A restriction endonuclease from Bacteroidota poses a problem of mixed chemistry. The site is rich in lysines, whose positive charges sit among aromatic and aliphatic side chains on helices, beside a loop with exposed hydrophobic residues. A partner has to cover the greasy surfaces while accommodating the charges.

The target sequence: MIKQGIQTNYIHQYNTIKNFSDDLYIADYTEQTKALPLKRSVEFFSPNNPTDITYFSVINTPKIIIDGIEFNNSSFVCGNGIPKTQCESVVFPTVSNFESWILFCELKYSSKPSNNSNNLKKAIKQLYKTRYYYIQNYIISLTNTCYLIASLPLQSEPFANFSISQPILTKLKRNKNIILRLKNKVEIIDDKLIQV

The starting design, a helical minibinder of 87 residues: SKQLEEVKKFLKEALEKYGDDNNMSFDGKVAILKQFLNLLDIDVPDDEIKEIIRKANPKGFLELYKMLQESAPENFEGDEDYDEYFG

Here is the predicted structure of the unmutated complex.
Amino acid sequence: MIKQGIQTNYIHQYNTIKNFSDDLYIADYTEQTKALPLKRSVEFFSPNNPTDITYFSVINTPKIIIDGIEFNNSSFVCGNGIPKTQCESVVFPTVSNFESWILFCELKYSSKPSNNSNNLKKAIKQLYKTRYYYIQNYIISLTNTCYLIASLPLQSEPFANFSISQPILTKLKRNKNIILRLKNKVEIIDDKLIQV
Amino acid sequence: SKQLEEVKKFLKEALEKYGDDNNMSFDGKVAILKQFLNLLDIDVPDDEIKEIIRKANPKGFLELYKMLQESAPENFEGDEDYDEYFG
Repeated sequence: MIKQGIQTNYIHQYNTIKNFSDDLYIADYTEQTKALPLKRSVEFFSPNNPTDITYFSVINTPKIIIDGIEFNNSSFVCGNGIPKTQCESVVFPTVSNFESWILFCELKYSSKPSNNSNNLKKAIKQLYKTRYYYIQNYIISLTNTCYLIASLPLQSEPFANFSISQPILTKLKRNKNIILRLKNKVEIIDDKLIQV
Repeated sequence: SKQLEEVKKFLKEALEKYGDDNNMSFDGKVAILKQFLNLLDIDVPDDEIKEIIRKANPKGFLELYKMLQESAPENFEGDEDYDEYFG
């Protein structure tokens, strides 16, 4: 049970869980607001998309109940309080079992395709490391399908100048039950499957 | 890994440059932590970096250095597995 594992091993994250029953939109205000007095970071929007920023979409056609966490710089810390490499959010079915999906999401707000290789490599590492923490802390296991989604909301799919070879994608799925994709939109099919 | 070697190099150079600074300023400590986090691709706003330094309150450079040295292994845990897929 994903939610129970978070409650047991990441209580500070558990206390920030948000619940939804409709389409979910994820945006990261960090770049837009870093020079402003009021700083913002990752935010969830449901049932409607934000109007002042581009976003990543989780289309919830079946309207299953889902939970999400807007991670912050205290979500994953070393023993001495120094932040660890992490992605910005996670989404999962509220009622989950050992076969349920989990989705980690990282957004990069570059409009310049020449930066894509660097930005997507960084995003993939952030996603993979965050999954690693959830595996090591018994929140998920290899029986849970883990979606790692890197998003470039200011660009159109397919993203230029970077791709992941099919042999690597196949090894990730076979060995780790990881589905890694470079997408701005996904669709929930049920509590065990996301169409990517 | 390349990132681990960059972090090791940074820590060595910082120790050489600041190792005798027993009275390093608050702003100096914040700047060093920011550089360390940037090497790890960890983007933290300045006011949050300041809060980390304020709470930990390392006395001089050597206590800060010890914090950074201790944190690096925790952040690189699992990177051998990552490198198998992504080099």

All structures and changes in binding here are computed, and none is measured. Each round makes swaps in the incumbent, the best binder so far, and is compared with it.

## Round 1: I42L/V44G

Both positions lie in a binder loop, where I42 rests against target P83, K84 and T85, and V44 against target N73 and P83. The pair is predicted to impair binding and is dropped. Leucine keeps the old partners and adds target Q86, but glycine only grazes target T30 and N73. Removing the valine may uncover the proline and loosen the binder loop, though leucine could share the blame.

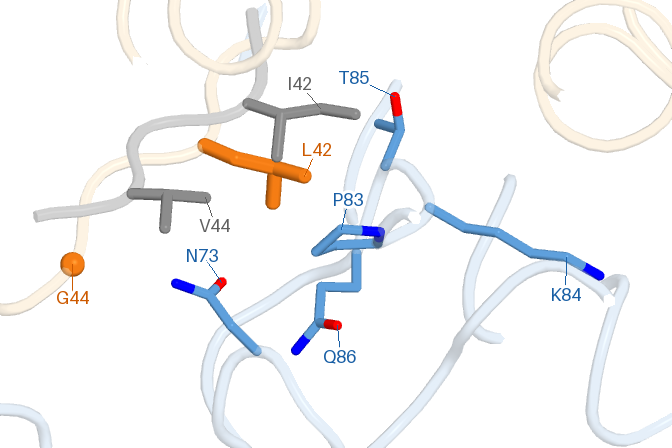
I42L/V44G near target N73 and P83 to Q86, with old side chains gray, new ones orange and target residues blue. Throughout, dashed lines are the polar contacts of just the one model drawn; the text follows the consensus of the predictions, so the two can differ.

## Round 2: L68R/S71E/G78V

In binder helix 4, L68 brushes target I82, and S71 sits against target C78 and I82. Binder G78, in the following loop, skims target Y132. This variant ranks far lower, and the incumbent stays. No reliable complex emerges, so new contacts are unknown. Large charged side chains plausibly suit this hydrophobic spot poorly.

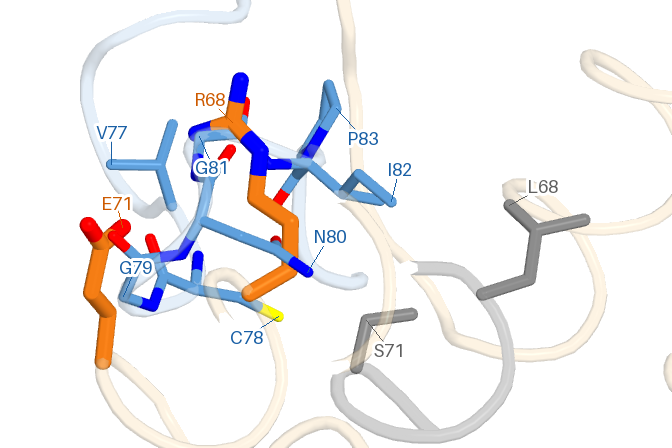
S71E and L68R laid onto the incumbent's pose, beside target V77 to P83.

## Round 3: S71T/Y85N

Binder S71 is swapped along with Y85 in helix 5, which lies against target K171, L172 and K176 and hydrogen-bonds to target N175. The result ranks far below the incumbent and is discarded. Its placement is uncertain. Asparagine may offer too little nonpolar surface, or the branched threonine may crowd the target loop.

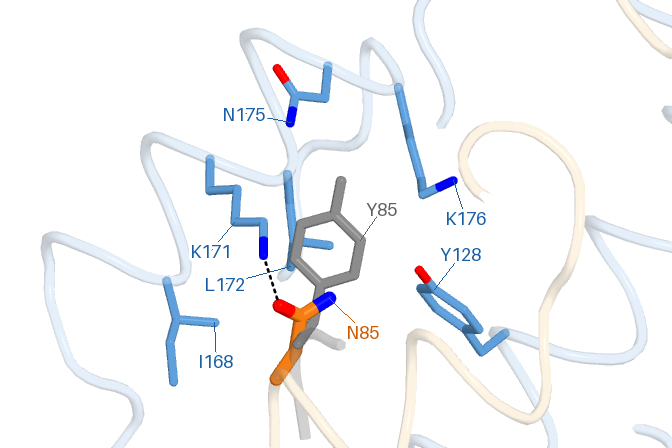
Y85N with target Y128, I168, K171, L172, N175 and K176.

## Round 4: M67Q/L68T

Binder M67 covers target I82 and makes a backbone hydrogen bond to target N80, while its neighbor L68 is at the edge of the same isoleucine. These swaps are predicted to impair binding severely and are not kept. The model cannot place the variant with confidence. More polar side chains might weaken both the cover over target I82 and the binder's own core.

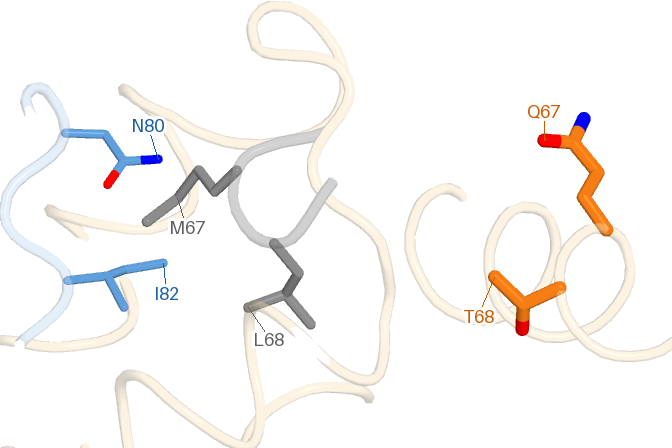
M67Q/L68T superimposed on the incumbent's pose, near target N80 and I82.

## Round 5: E70F/E74S/Y82P

In binder helix 4, E70 grazes target N80, and E74 touches target C78 and hydrogen-bonds to the backbone of target G79. Binder Y82, in helix 5, lies across target I124, K125 and Y128. The trio ranks much lower and is set aside. Neither phenylalanine nor serine holds a steady contact, and proline loses target I124. Binder N75 also loses its hydrogen bonds, and binder D83 replaces D79 in pairing with target K125. Proline, lacking a backbone NH, may distort helix 5.

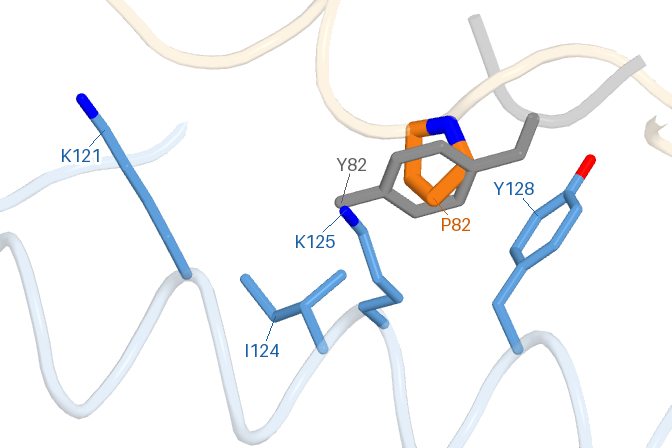
Y82P with target K121, I124, K125 and Y128.

## Round 6: L37Y/E74Q/Y85W

L37, in binder helix 2, lightly touches target I82 and P83. Binder E74 meets target C78 and G79, and binder Y85 the helix around target L172. Together the swaps are predicted to impair binding greatly, so the incumbent stands. There is no trustworthy structure to inspect. The larger rings may not fit, and glutamine removes a negative charge near a lysine-rich surface.

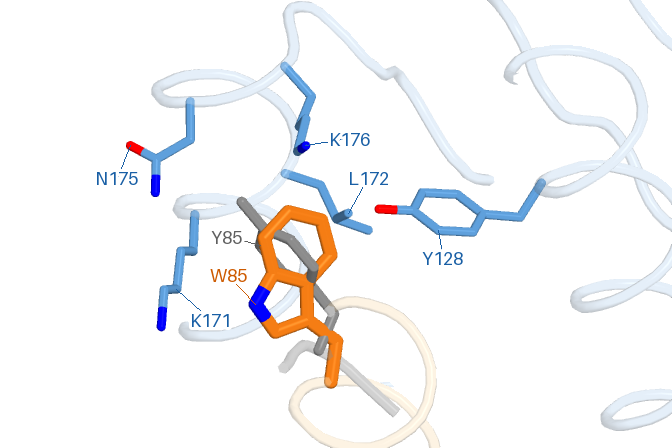
Y85W beside target Y128, K171, L172, N175 and K176.

## Round 7: Q69E/N75Q

Both sit in binder helix 4. Q69 has no lasting target contact, whereas N75 leans on target K84, hydrogen-bonds to the backbone of target T85 and makes a backbone hydrogen bond to target K129. This pair is predicted to improve binding and becomes the incumbent. Glutamine keeps both lysine contacts, adds target C78 and moves its hydrogen bond to the backbone of target P83. Its extra methylene may give better reach into the loop. Binder E69 makes no steady contact, but its charge could help, so neither swap earns sole credit.

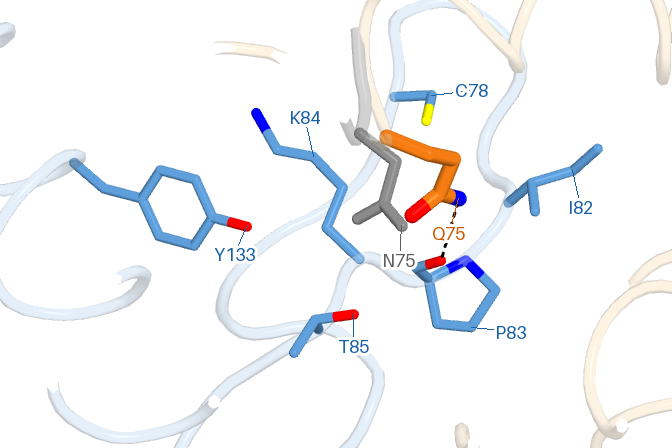
N75Q among target C78, I82, P83, K84, T85 and Y133.

## Round 8: I42T/F76W/G78W

Binder I42 covers target P83 to T85, while binder F76 and G78 just reach target K129 and Y132, respectively. The variant ranks far lower and is abandoned. Binder T42 and W76 have no stable partners. Binder W78 lies against target K125 and K129, with a backbone hydrogen bond to target Y132, while binder Q3 and D79 lose their bonds to target K125. The bulky ring may displace these interactions as the smaller threonine lets go of the target loop.

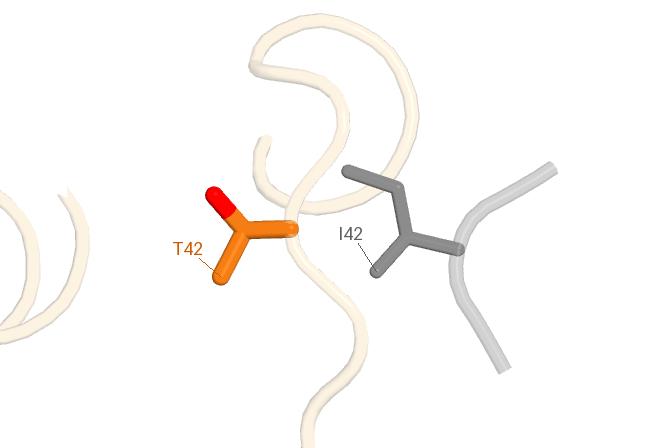
I42T with the old binder laid onto the new pose, where no target residue is close enough to draw.

## Round 9: I42A/V44S/E74R

Binder I42 and V44 both touch target P83, and binder E74 contacts target C78 and G79. A large drop in rank follows, leaving the incumbent in place. The binding mode is unresolved. The small side chains probably strip hydrophobic cover from the proline, and arginine may be repelled by target K84.

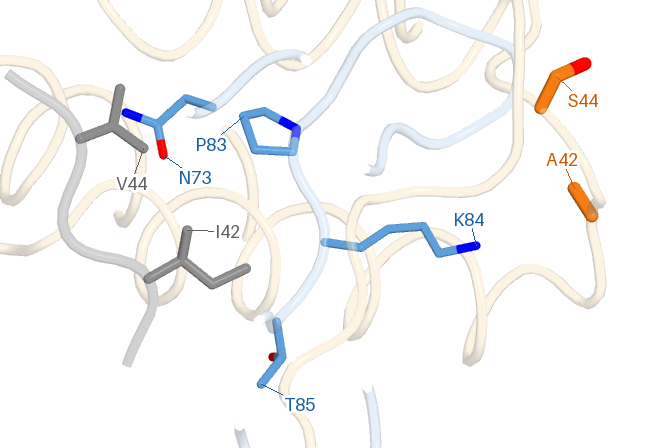
I42A/V44S laid onto the incumbent's pose, next to target N73, P83, K84 and T85.

## Round 10: F76D/D79A

Binder F76 only skims target K129, while D79, in binder helix 5, forms salt bridges with target K125 and K129. The swaps are predicted to impair binding and are rejected. Alanine makes no steady contact, and the new aspartate remains marginal to target K129. Although binder E77 gains a salt bridge to target K84, the likely lesson is that an acid nearby cannot replace one positioned to meet both lysines.

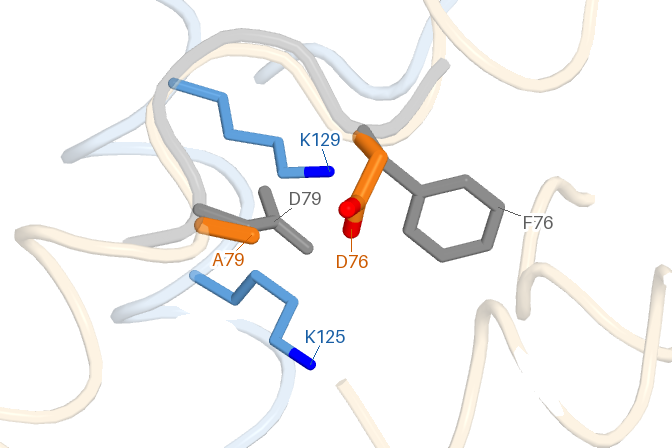
F76D/D79A with target K125 and K129.

## Round 11: L40A/I42F

L40, in binder helix 2, brushes target T85, next to where binder I42 sits on target P83 to T85. The incumbent is retained, as this pair ranks far lower. No dependable pose is found. Phenylalanine may be the wrong shape for the isoleucine's niche, and alanine may weaken the helix packing behind it.

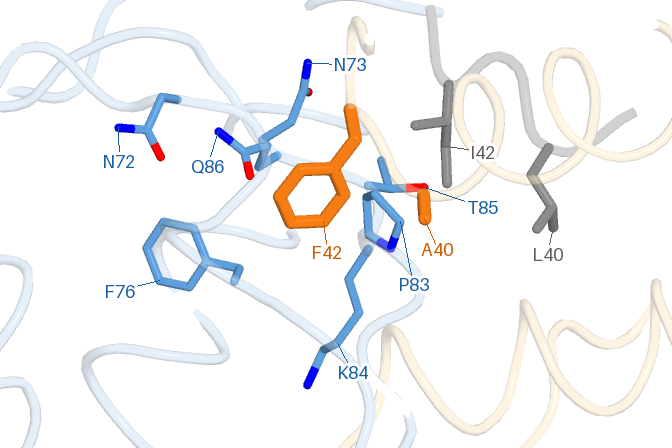
L40A/I42F overlaid on the incumbent's pose, with target N72, N73, F76 and P83 to Q86.

## Round 12: L37Y/Q75F/Y85M

Binder L37 is peripheral to target I82 and P83, and binder Y85 lies on target K171, L172 and K176. Binder Q75 touches target C78 and K84 and hydrogen-bonds to target P83 and K129. The set is predicted to impair binding sharply and is not carried forward. With the pose in doubt, the cause is unclear, but phenylalanine cannot reproduce glutamine's side-chain hydrogen bond.

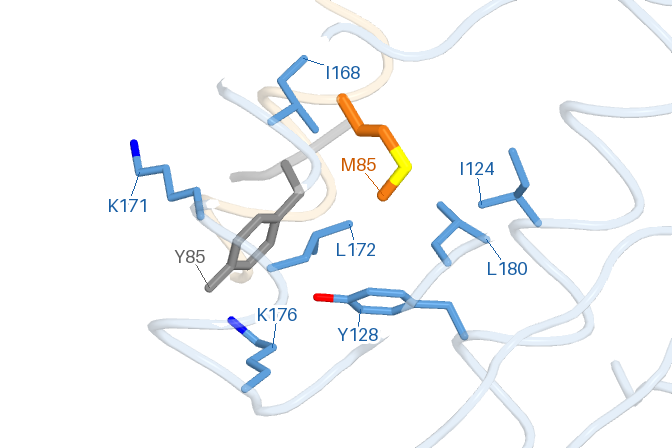
Y85M among target I124, Y128, I168, K171, L172, K176 and L180.

## Round 13: F76M/E77L

Binder F76 grazes target K129. E77, in the adjoining binder loop, touches target Y132 and makes a backbone hydrogen bond to target K129. The ranking is essentially unchanged, and the incumbent stays. Methionine is as peripheral as phenylalanine. Leucine keeps the backbone bond but loses target Y132, which binder D81 picks up. A main-chain interaction may explain why this side chain is replaceable.

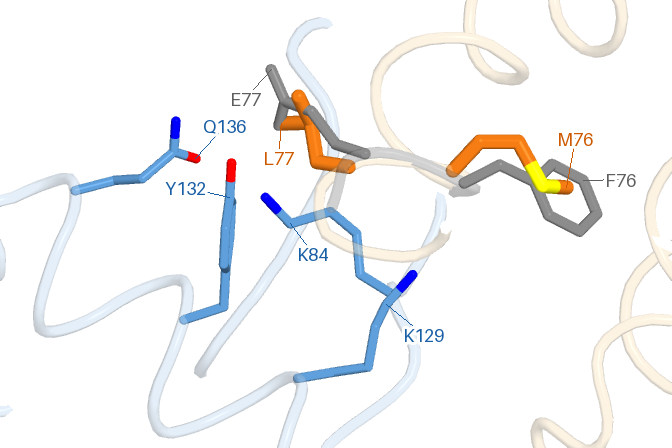
F76M/E77L near target K84, K129, Y132 and Q136.

## Round 14: Q35K/F36Y/P73K

Binder Q35 in helix 2 and P73 in helix 4 have no steady target partners, and binder F36 only brushes target I82. The variant ranks higher and takes over as the incumbent. The new residues add no contacts of their own, so direct interactions do not explain the gain. Elsewhere, binder E74 forms a salt bridge with target K84, binder Q75 adds a hydrogen bond to the backbone of target T85, and binder S71 loses target C78. Removing the proline may let helix 4 settle differently, though that swap is never tested alone.

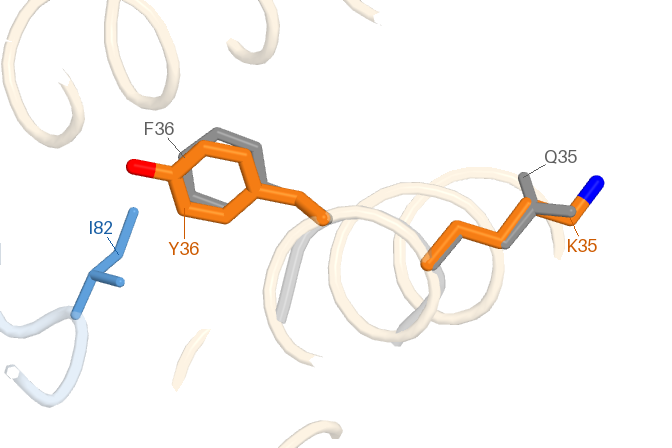
Q35K and F36Y, with target I82.

## Round 15: S71A/Y85L

Binder S71 now rests on target I82, while binder Y85 still meets target K171, L172, N175 and K176. Predicted binding is about level, and the swaps are not adopted. Alanine touches target C78 and I82. Leucine contacts target Y128 and K171 but gives up the tyrosine's other partners, and binder E74 loses its salt bridge. Gains and losses may cancel, and neither serine nor tyrosine appears indispensable.

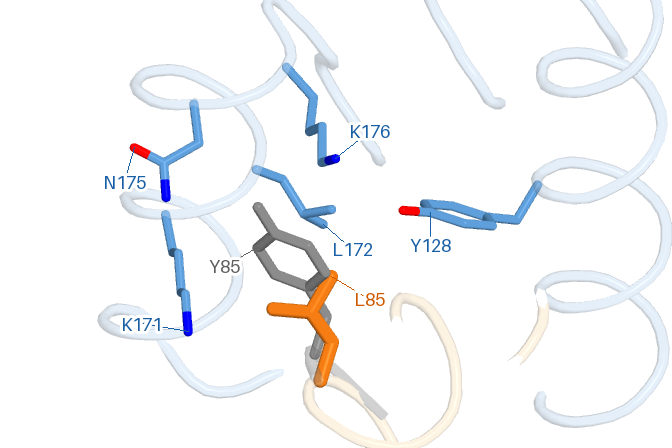
Y85L with target Y128, K171, L172, N175 and K176.

## What the target wants

The best design carries Q35K/F36Y/Q69E/P73K/N75Q, from rounds 7 and 14. It ranks far higher than the start, and its interface is predicted with confidence.

Its sequence: SKQLEEVKKFLKEALEKYGDDNNMSFDGKVAILKKYLNLLDIDVPDDEIKEIIRKANPKGFLELYKMLEESAKEQFEGDEDYDEYFG

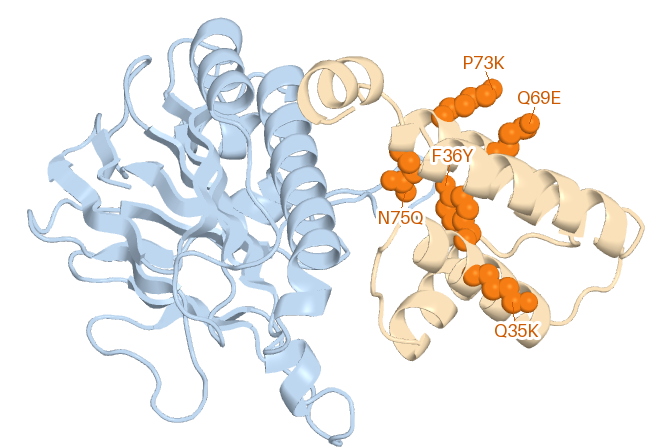
The final complex, with the target pale blue, the binder pale orange and side chains that differ from the start as orange spheres.

Because swaps come in groups, single-position preferences are inferences. Against the target loop, the predictions favor hydrophobic cover from binder I42, V44 and M67, and a small serine or alanine at binder position 71. They also favor binder Q75 for hydrogen bonds to the loop's backbone, and binder E74 beside target K84.

Against the target helices, the predictions favor an acid at binder position 79 for target K125 and K129, and large nonpolar surfaces from binder Y82 and Y85. Leucine is tolerated at 85 alongside S71A. Binder D41 and D81 pair with target K122 and K176, and binder F86 covers target I124, Y128, L172 and L180, although none of these is varied.

The predictions disfavor designs that replace binder I42 or E74, shrink V44, enlarge positions 71 or 78, make 67 and 68 polar, or put proline in helix 5.